# Editing a minibinder against Rpo11

The target was DNA-directed RNA polymerase subunit Rpo11.

Target sequence: MKIEVLEDEDERLKIEVHDNLTLLNLLNENLWKQRGLDYAAYAQDHPYISKPVLVVKSRNPKKALLDAADRIVEDARDLRKQLERELKD

Starting binder: SALEELRELREGIEILIEMVERLANGDPEAIAELAENLQDAFDNDDYFSEIFEEAIEAMELFKEKGKDSEILKILRDLFKMLKDILDIMIEILQ

Predicted structure:
Amino acid sequence: MKIEVLEDEDERLKIEVHDNLTLLNLLNENLWKQRGLDYAAYAQDHPYISKPVLVVKSRNPKKALLDAADRIVEDARDLRKQLERELKD
Amino acid sequence: SALEELRELREGIEILIEMVERLANGDPEAIAELAENLQDAFDNDDYFSEIFEEAIEAMELFKEKGKDSEILKILRDLFKMLKDILDIMIEILQ
């Protein structure tokens, strides 16, 4: 997936991704679970012109985004384990 | 480094995606042929070796018991999502 960092400041990160709005929704949901988050939002203004964008504001937005990604990875691992248990039966 | 570890993990996820796709197409040799590539990619990383060993065991179970294409499709979509997450993490750090 193609990704561009549009803004990279001490307390503000803005990324653009190609064609995966669902992932930005998941990242946004996990960001809002964090106690130190100032703000997070995602949007795609024009599907044929603009790409999905995620903005993160916090004291360390890269760490916040990496922590949100780690939570999604753990949830995916848990889902895989649930599928394995269902197949054993 | 963290960046090198993320790139290795992404390579392993790509191999898992190929395994699932070949299993979905009825190729029972996929696990054996691709497991060596996973082991070579993660020889010196105990944390990621454990994760991918668990995934290989899961794929063997799905080969034996789960011929349901919906389960294989869910796994494929899950691994593709993990790859996209890794692409984001790598881009942020590089």
């Amino acid at each position: 997936m193609k990704i561009e960092v549009l803004e990279d400041e001490d307390e503000r990160l803005k990324i653009e991704v190609h064609d995966n709005l669902t992932l930005l929704n998941l990242l946004n949901e996990n960001l809002w679970k964090q106690r130190g988050l100032d703000y997070a939002a995602y949007a795609q203004d024009h599907p044929y012109i603009s790409k999905p964008v995620l903005v993160v504001k916090s004291r360390n937005p890269k760490k916040a985004l990496l922590d949100a990604a780690d939570r999604i990875v753990e949830d995916a691992r848990d889902l895989r384990k649930q599928l394995e248990r269902e197949l054993k039966d | 480094s963290a960046l090198e570890e993320l790139r290795e993990l992404r390579e392993g996820i790509e191999i898992l995606i190929e395994m699932v796709e070949r299993l979905a197409n009825g190729d029972p040799e996929a696990i054996a042929e691709l497991a060596e590539n996973l082991q070579d990619a993660f020889d010196n990383d105990d944390y990621f070796s454990e994760i991918f060993e668990e995934a290989i065991e899961a794929m063997e179970l799905f080969k034996e018991k789960g011929k349901d294409s919906e389960i294989l499709k869910i796994l494929r979509d899950l691994f593709k999502m993990l790859k996209d997450i890794l692409d984001i993490m790598i881009e942020i750090l590089q």

All structures and outcomes here were computed; none was measured.

## Mutant 1

I71L, L82F and E91R changed helix 4 residues that touched target Leu87, Val73/Ala76 and Ile3, respectively. Due to these edits, the predicted interaction was undermined, and the starting binder remained the working design. No reliable pose emerged to explain why.

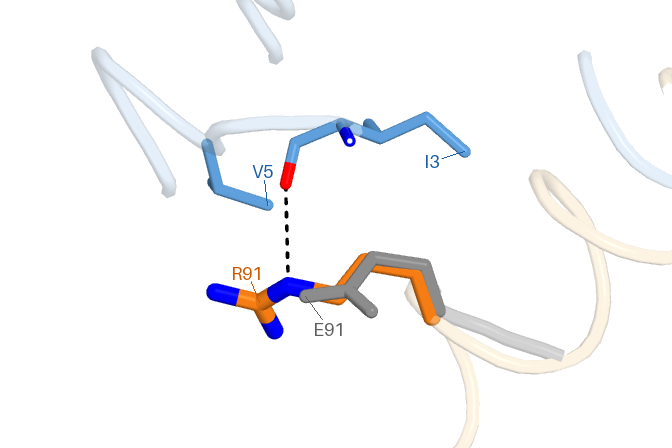
E91R beside target Ile3 and Val5, with the old side chain gray, the new one orange and target residues blue. The close-ups each come from a single predicted structure, whose polar contacts are dashed; a bond that most other predictions lack is treated as absent in the text.

## Mutant 2

I71K and I74K replaced helix 4 isoleucines, one resting on target Leu87, the other grazing Leu83. With both adopted, the binder was predicted to bind far more tightly and became the working design. Lys71 lay against target Glu86 and Leu87, and Lys74 against Leu83. Lysine's long stem probably preserved packing while its charge suited the acidic surroundings.

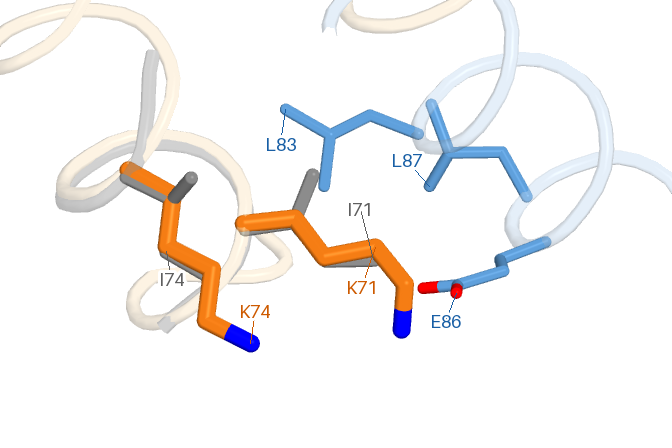
I71K and I74K with target Leu83, Glu86 and Leu87.

## Mutant 3

E57D altered a helix 3 residue without steady contacts. On helix 4, I85V and M89K changed residues touching target Leu23/Ala69/Ile72 and Leu66/Ala69, respectively. The modelled interface was worse than that of the working design, which stayed. Lys89 gained a salt bridge to target Asp70, but Val85 lost target Leu23 and binder Glu54 lost its bridge to Arg77, perhaps outweighing the gain.

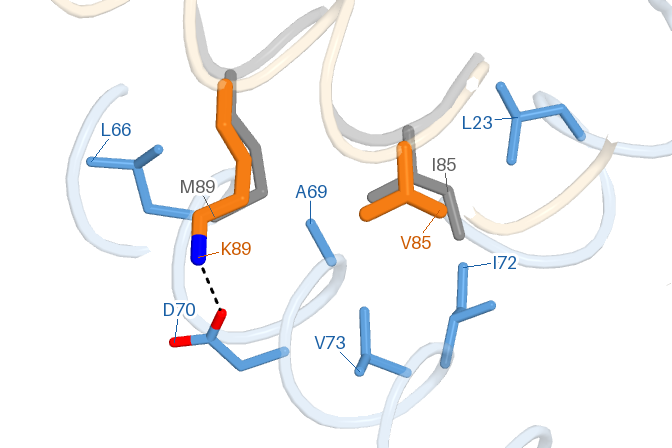
I85V and M89K with target Leu23, Leu66, Asp70 and Ile72.

## Mutant 4

L61M changed a helix 3 leucine touching target Glu84, Leu87 and Lys88; L82V and L93E changed helix 4 leucines touching target Val73/Ala76 and Leu66. These edits severely undermined the predicted interaction and were dropped. The pose was too uncertain to interpret, though lost hydrophobic packing was plausible.

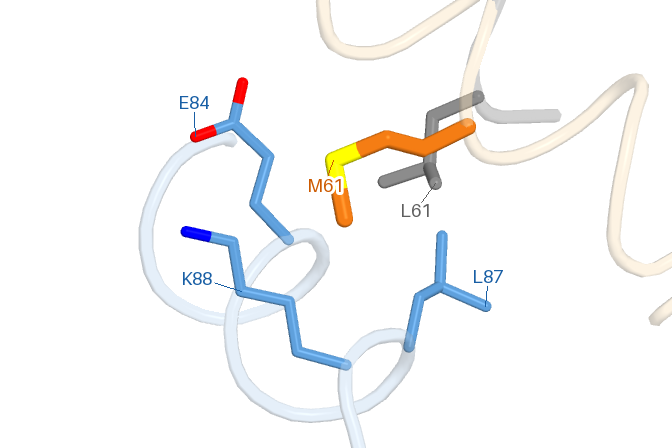
L61M with target Glu84, Leu87 and Lys88.

## Mutant 5

A58T changed a helix 3 contact with target Glu84, K67M a loop residue without steady contacts, and M89K the methionine on target Leu66 and Ala69. Once they were introduced, predicted binding tightened, and all were kept. The pose shifted: Thr58 met target Leu87, Lys89 paired with Asp70, and binder Tyr47 and Phe48 reached target Val73. Mutant 3 had the same salt bridge, so that pairing alone did not ensure improvement.

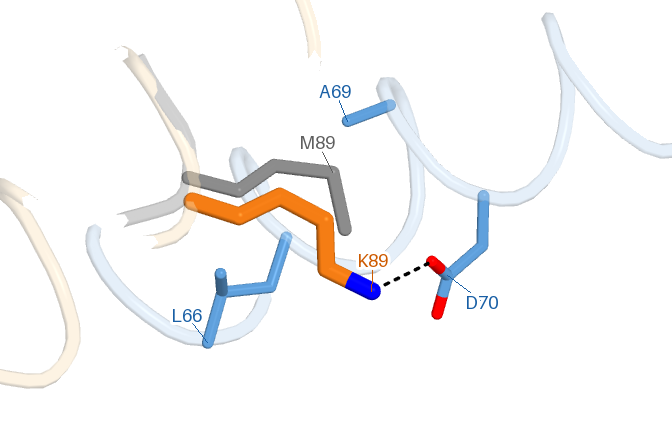
M89K with target Leu66, Ala69 and Asp70.

## Mutant 6

E50M and E53D altered helix 3, where Glu50 grazed target Ala76 and Arg77 and Glu53 had no steady partner. The computed interface was far worse than the working design's, and both were discarded. Neither new residue held a contact. Binder Tyr47 and Phe48 left target Val73, suggesting an indirect effect on helix placement.

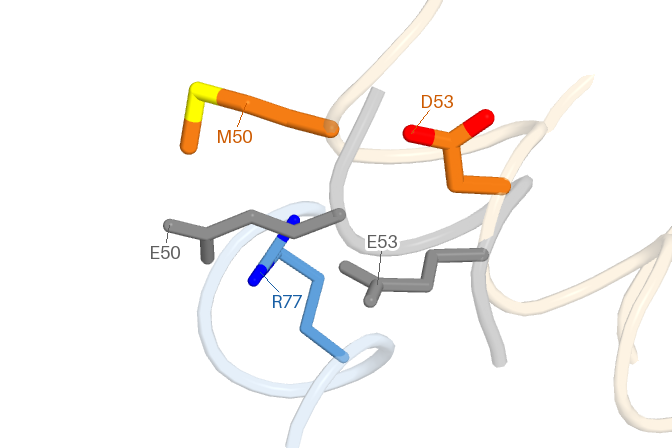
E50M and E53D near target Arg77, with the old binder laid onto the new pose.

## Mutant 7

I15E changed a helix 1 residue without steady target contact, I51T a helix 3 contact with target Ala76, and I85V a contact with target Leu23 and Val73. Due to these edits, the predicted interaction weakened greatly, and none was kept. Glu15 and Thr51 held no target partner, while Val85 touched only Ala69. Reduced hydrophobic bulk may have harmed both interface and fold.

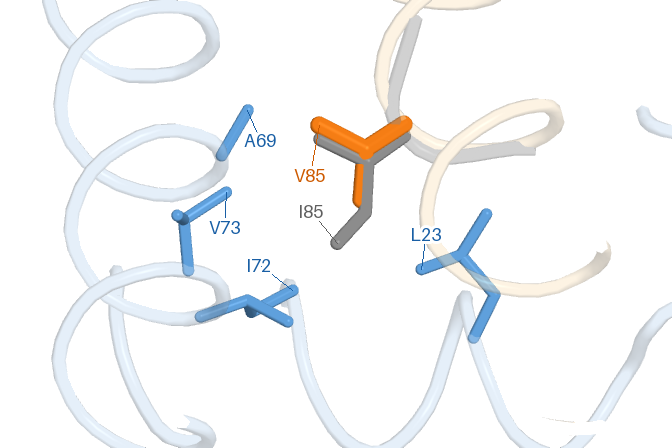
I85V with target Leu23, Ala69, Ile72 and Val73.

## Mutant 8

Y47L replaced a helix 3 tyrosine that hydrogen-bonded to target Asp70 and touched Val73. On helix 4, M81I and K83R changed residues resting on target Thr22/Leu23 and grazing Met1, respectively. With these in place, the binder was expected to bind more tightly and became the working design.

The pose moved again. Ile81 only brushed target Ile72, and Arg83 had no steady partner. Binder Leu47, Ile51 and Glu54 gathered around target Arg77, while binder Thr58 hydrogen-bonded to Arg80. Better engagement of these target arginines probably helped.

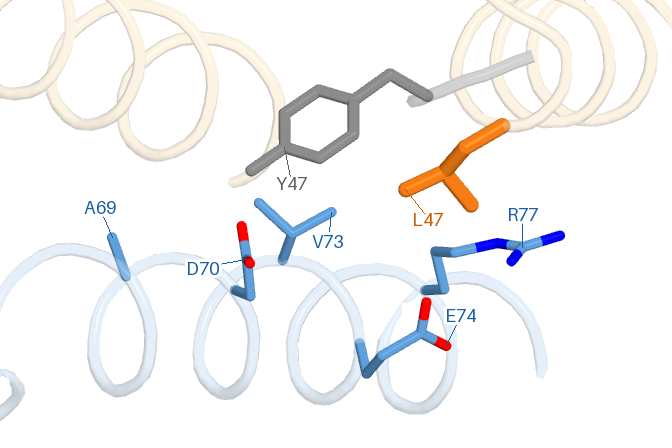
Y47L with target Asp70, Val73 and Arg77.

## Mutant 9

E57D shortened an acid near target Glu84, I85V trimmed the contact with target Leu23, Ala69 and Ile72, and D87M replaced a helix 4 aspartate hydrogen-bonded to the target's Met1 backbone. The predicted interface fell far below that of the working design, which stayed. Asp57 grazed target Arg80, Met87 touched Met1 without the hydrogen bond, and Val85 again missed Leu23. Either loss could have contributed.

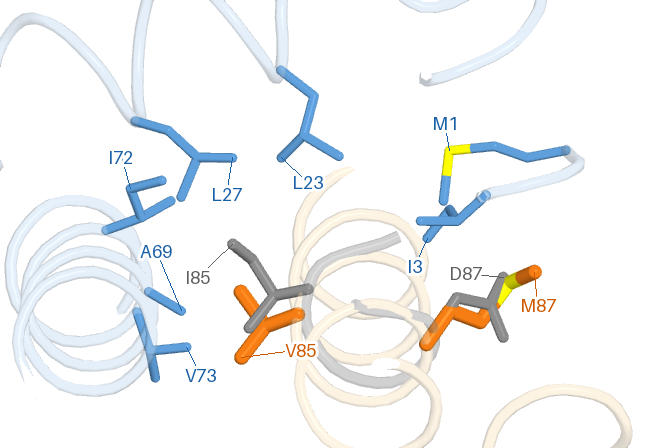
I85V and D87M with target Met1, Leu23, Ala69 and Ile72.

## Mutant 10

L47E and E54Q changed helix 3, where Leu47 leaned on target Arg77 and Glu54 formed salt bridges with Arg77 and Arg80. Owing to this pair, the modelled interaction weakened, and both were dropped. Glu47 found no steady partner, and Gln54 only skimmed target Arg80 and Glu84. The relocated negative charge apparently could not replace the bridges.

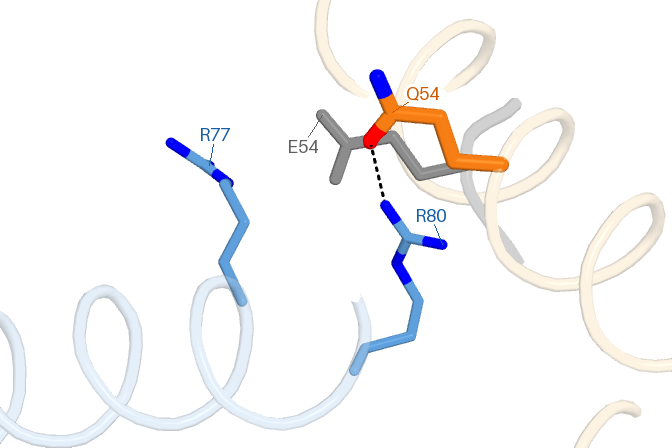
E54Q with target Arg77 and Arg80.

## Mutant 11

E50Q neutralized the helix 3 acid now paired with target Arg77. On helix 4, L75S replaced a contact with target Leu83, and K89F the lysine on target Leu66 and Asp70. Once so edited, the binder was predicted to bind far more loosely and was set aside. No dependable pose resulted; removing two salt bridges and a hydrophobic contact was a possible cause.

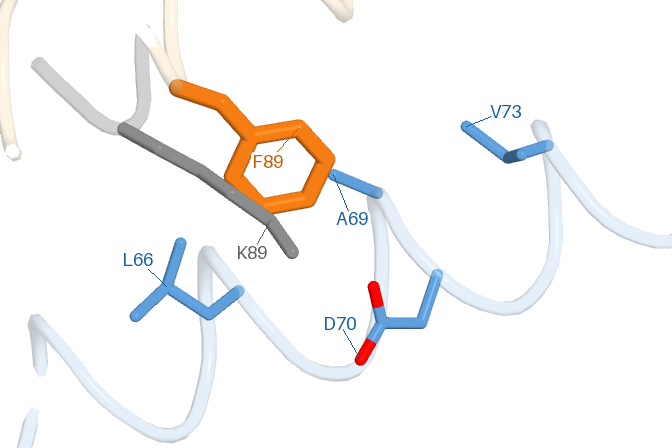
K89F with target Leu66, Ala69, Asp70 and Val73.

## Mutant 12

E57D, near target Glu84, accompanied T58A and L78E. Binder Thr58 had hydrogen-bonded to target Arg80 and Glu84, and Leu78 on helix 4 had covered target Ala76, Leu79 and Arg80. The computed interface was much poorer than the working design's, and nothing carried forward. Asp57 and Ala58 merely brushed target Glu84. Glu78 formed a salt bridge with target Arg80, seemingly too little to repay the lost packing and hydrogen bonds.

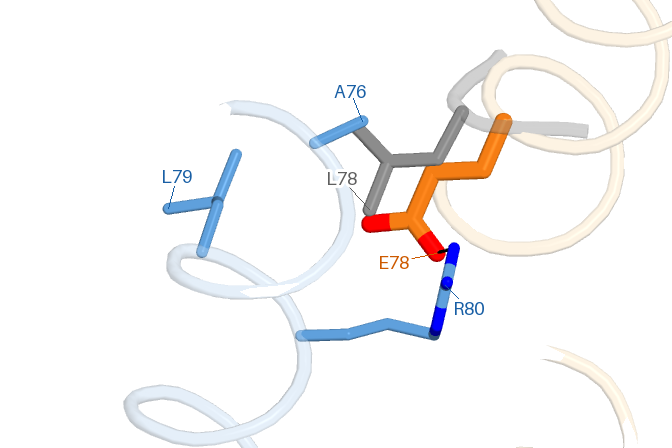
L78E with target Ala76, Leu79 and Arg80.

## Mutant 13

F62W and K65R enlarged helix 3 residues, the first lying on target Leu83 and Leu87, the second grazing Leu87 and Lys88. Due to these edits, the predicted interaction suffered greatly, and neither was kept. Trp62 retained both target leucines and Arg65 touched Leu87, while binder Leu61 lost target Glu84. Crowding was possible, but the contacts did not explain so large a drop.

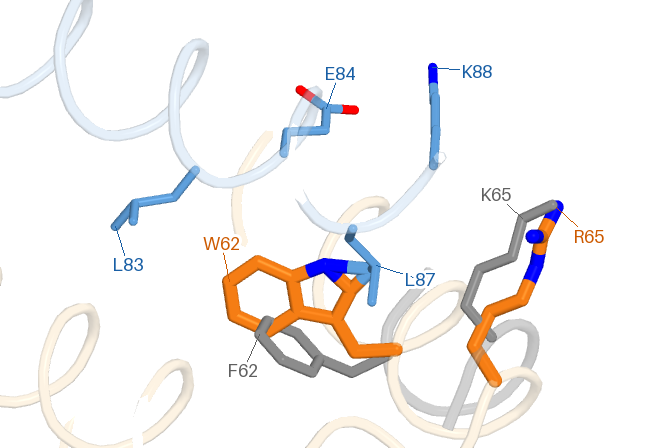
F62W and K65R with target Leu83, Glu84, Leu87 and Lys88.

## Mutant 14

K71L, E91W and I92S changed helix 4 residues touching target Leu83/Leu87, Ile3 and Lys62/Leu65, respectively. With these installed, predicted binding was far looser, so the working design stood. Leu71 met target Glu86 and Leu87, Trp91 spread over Ile3, Val5 and Leu65, and Ser92 touched Leu66 and made a backbone hydrogen bond to Lys62. Losing the lysine's charge or the isoleucine's bulk may have outweighed these contacts.

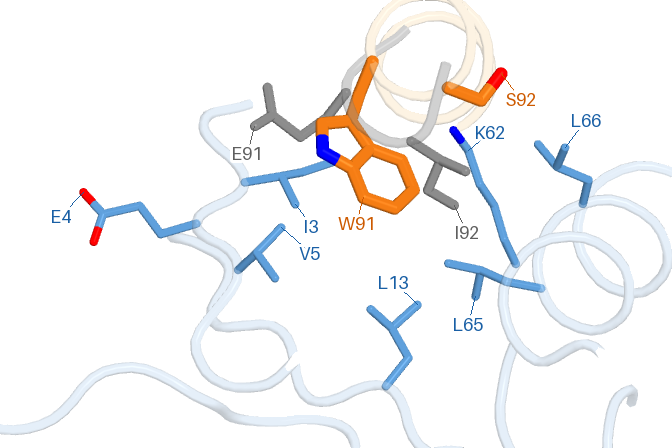
E91W and I92S with target Ile3, Val5, Lys62, Leu65 and Leu66.

## Mutant 15

E50I replaced the acid bridging to target Arg77, while E91D and I92L altered contacts with target Ile3 and Lys62/Leu65. The modelled interface was worse than the working design's, and the edits were dropped. Asp91 hydrogen-bonded to the target's Ile3 backbone and Leu92 reached Ile3, Leu65 and Leu66, but Ile50 had no steady partner. The missing salt bridge plausibly cost more than was gained.

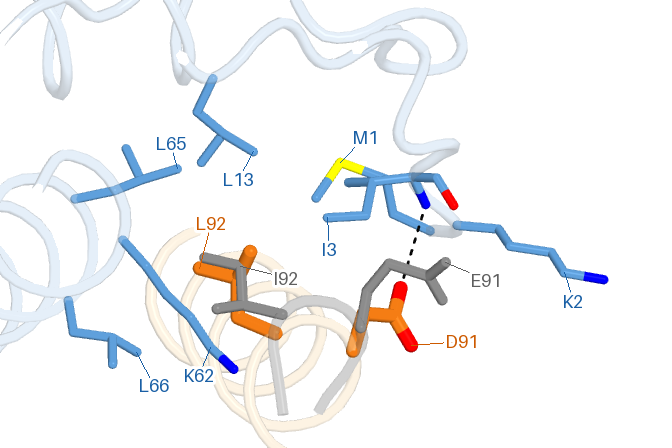
I92L and E91D with target Ile3, Lys62, Leu65 and Leu66.

## Mutant 16

E54W, F62M and K89R replaced the partners of target Arg77/Arg80, Leu83/Leu87 and Leu66/Asp70, respectively. Due to these edits, the predicted interaction was badly undermined, and none was retained. Arg89 preserved its contacts, but Met62 lost target Leu83, and Trp54 lay on Arg80 and Leu83 without salt bridges. Aromatic packing probably substituted poorly for charge pairing.

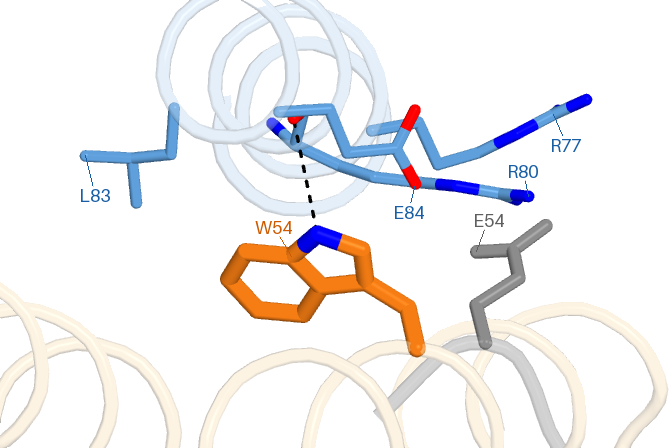
E54W with target Arg77, Arg80, Leu83 and Glu84.

## The final design

Mutant 8 was the overall best, predicted to bind far better than the start, with a confidently modelled interface. It carried Y47L, A58T, K67M, I71K, I74K, M81I, K83R and M89K.

Final sequence: SALEELRELREGIEILIEMVERLANGDPEAIAELAENLQDAFDNDDLFSEIFEEAIETMELFKEKGMDSEKLKKLRDLFKILRDILDIKIEILQ

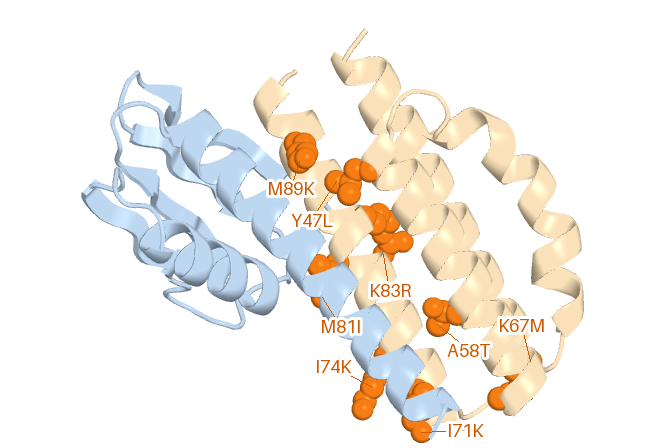
The final complex, with the target pale blue, the binder pale orange and side chains differing from the start as orange spheres.

## What this target wants

Edits always came in groups, so individual preferences remained inferences. The predictions favored hydrophobic side chains along binder helices 3 and 4: Leu61, Phe62 and Leu75 around target Leu83 and Leu87; Leu78 and Leu82 along the same target helix; and Ile85, Ile88 and Ile92 over the target patch containing Leu23 and Leu65.

They also favored matched polar partners: binder Glu50 and Glu54 for the target's arginines, supported by Leu47 and Ile51; Thr58 for target Arg80 and Glu84; Asp84 and Asp87 for target Asn20 and the Met1 backbone; Lys89 for target Asp70; and lysines at binder positions 71 and 74.

They disfavored combinations that neutralized binder positions 50 or 54, shortened Ile85, enlarged Phe62, or made positions 51, 75, 78 or 92 polar. New contacts often failed to compensate for lost packing or charge pairs.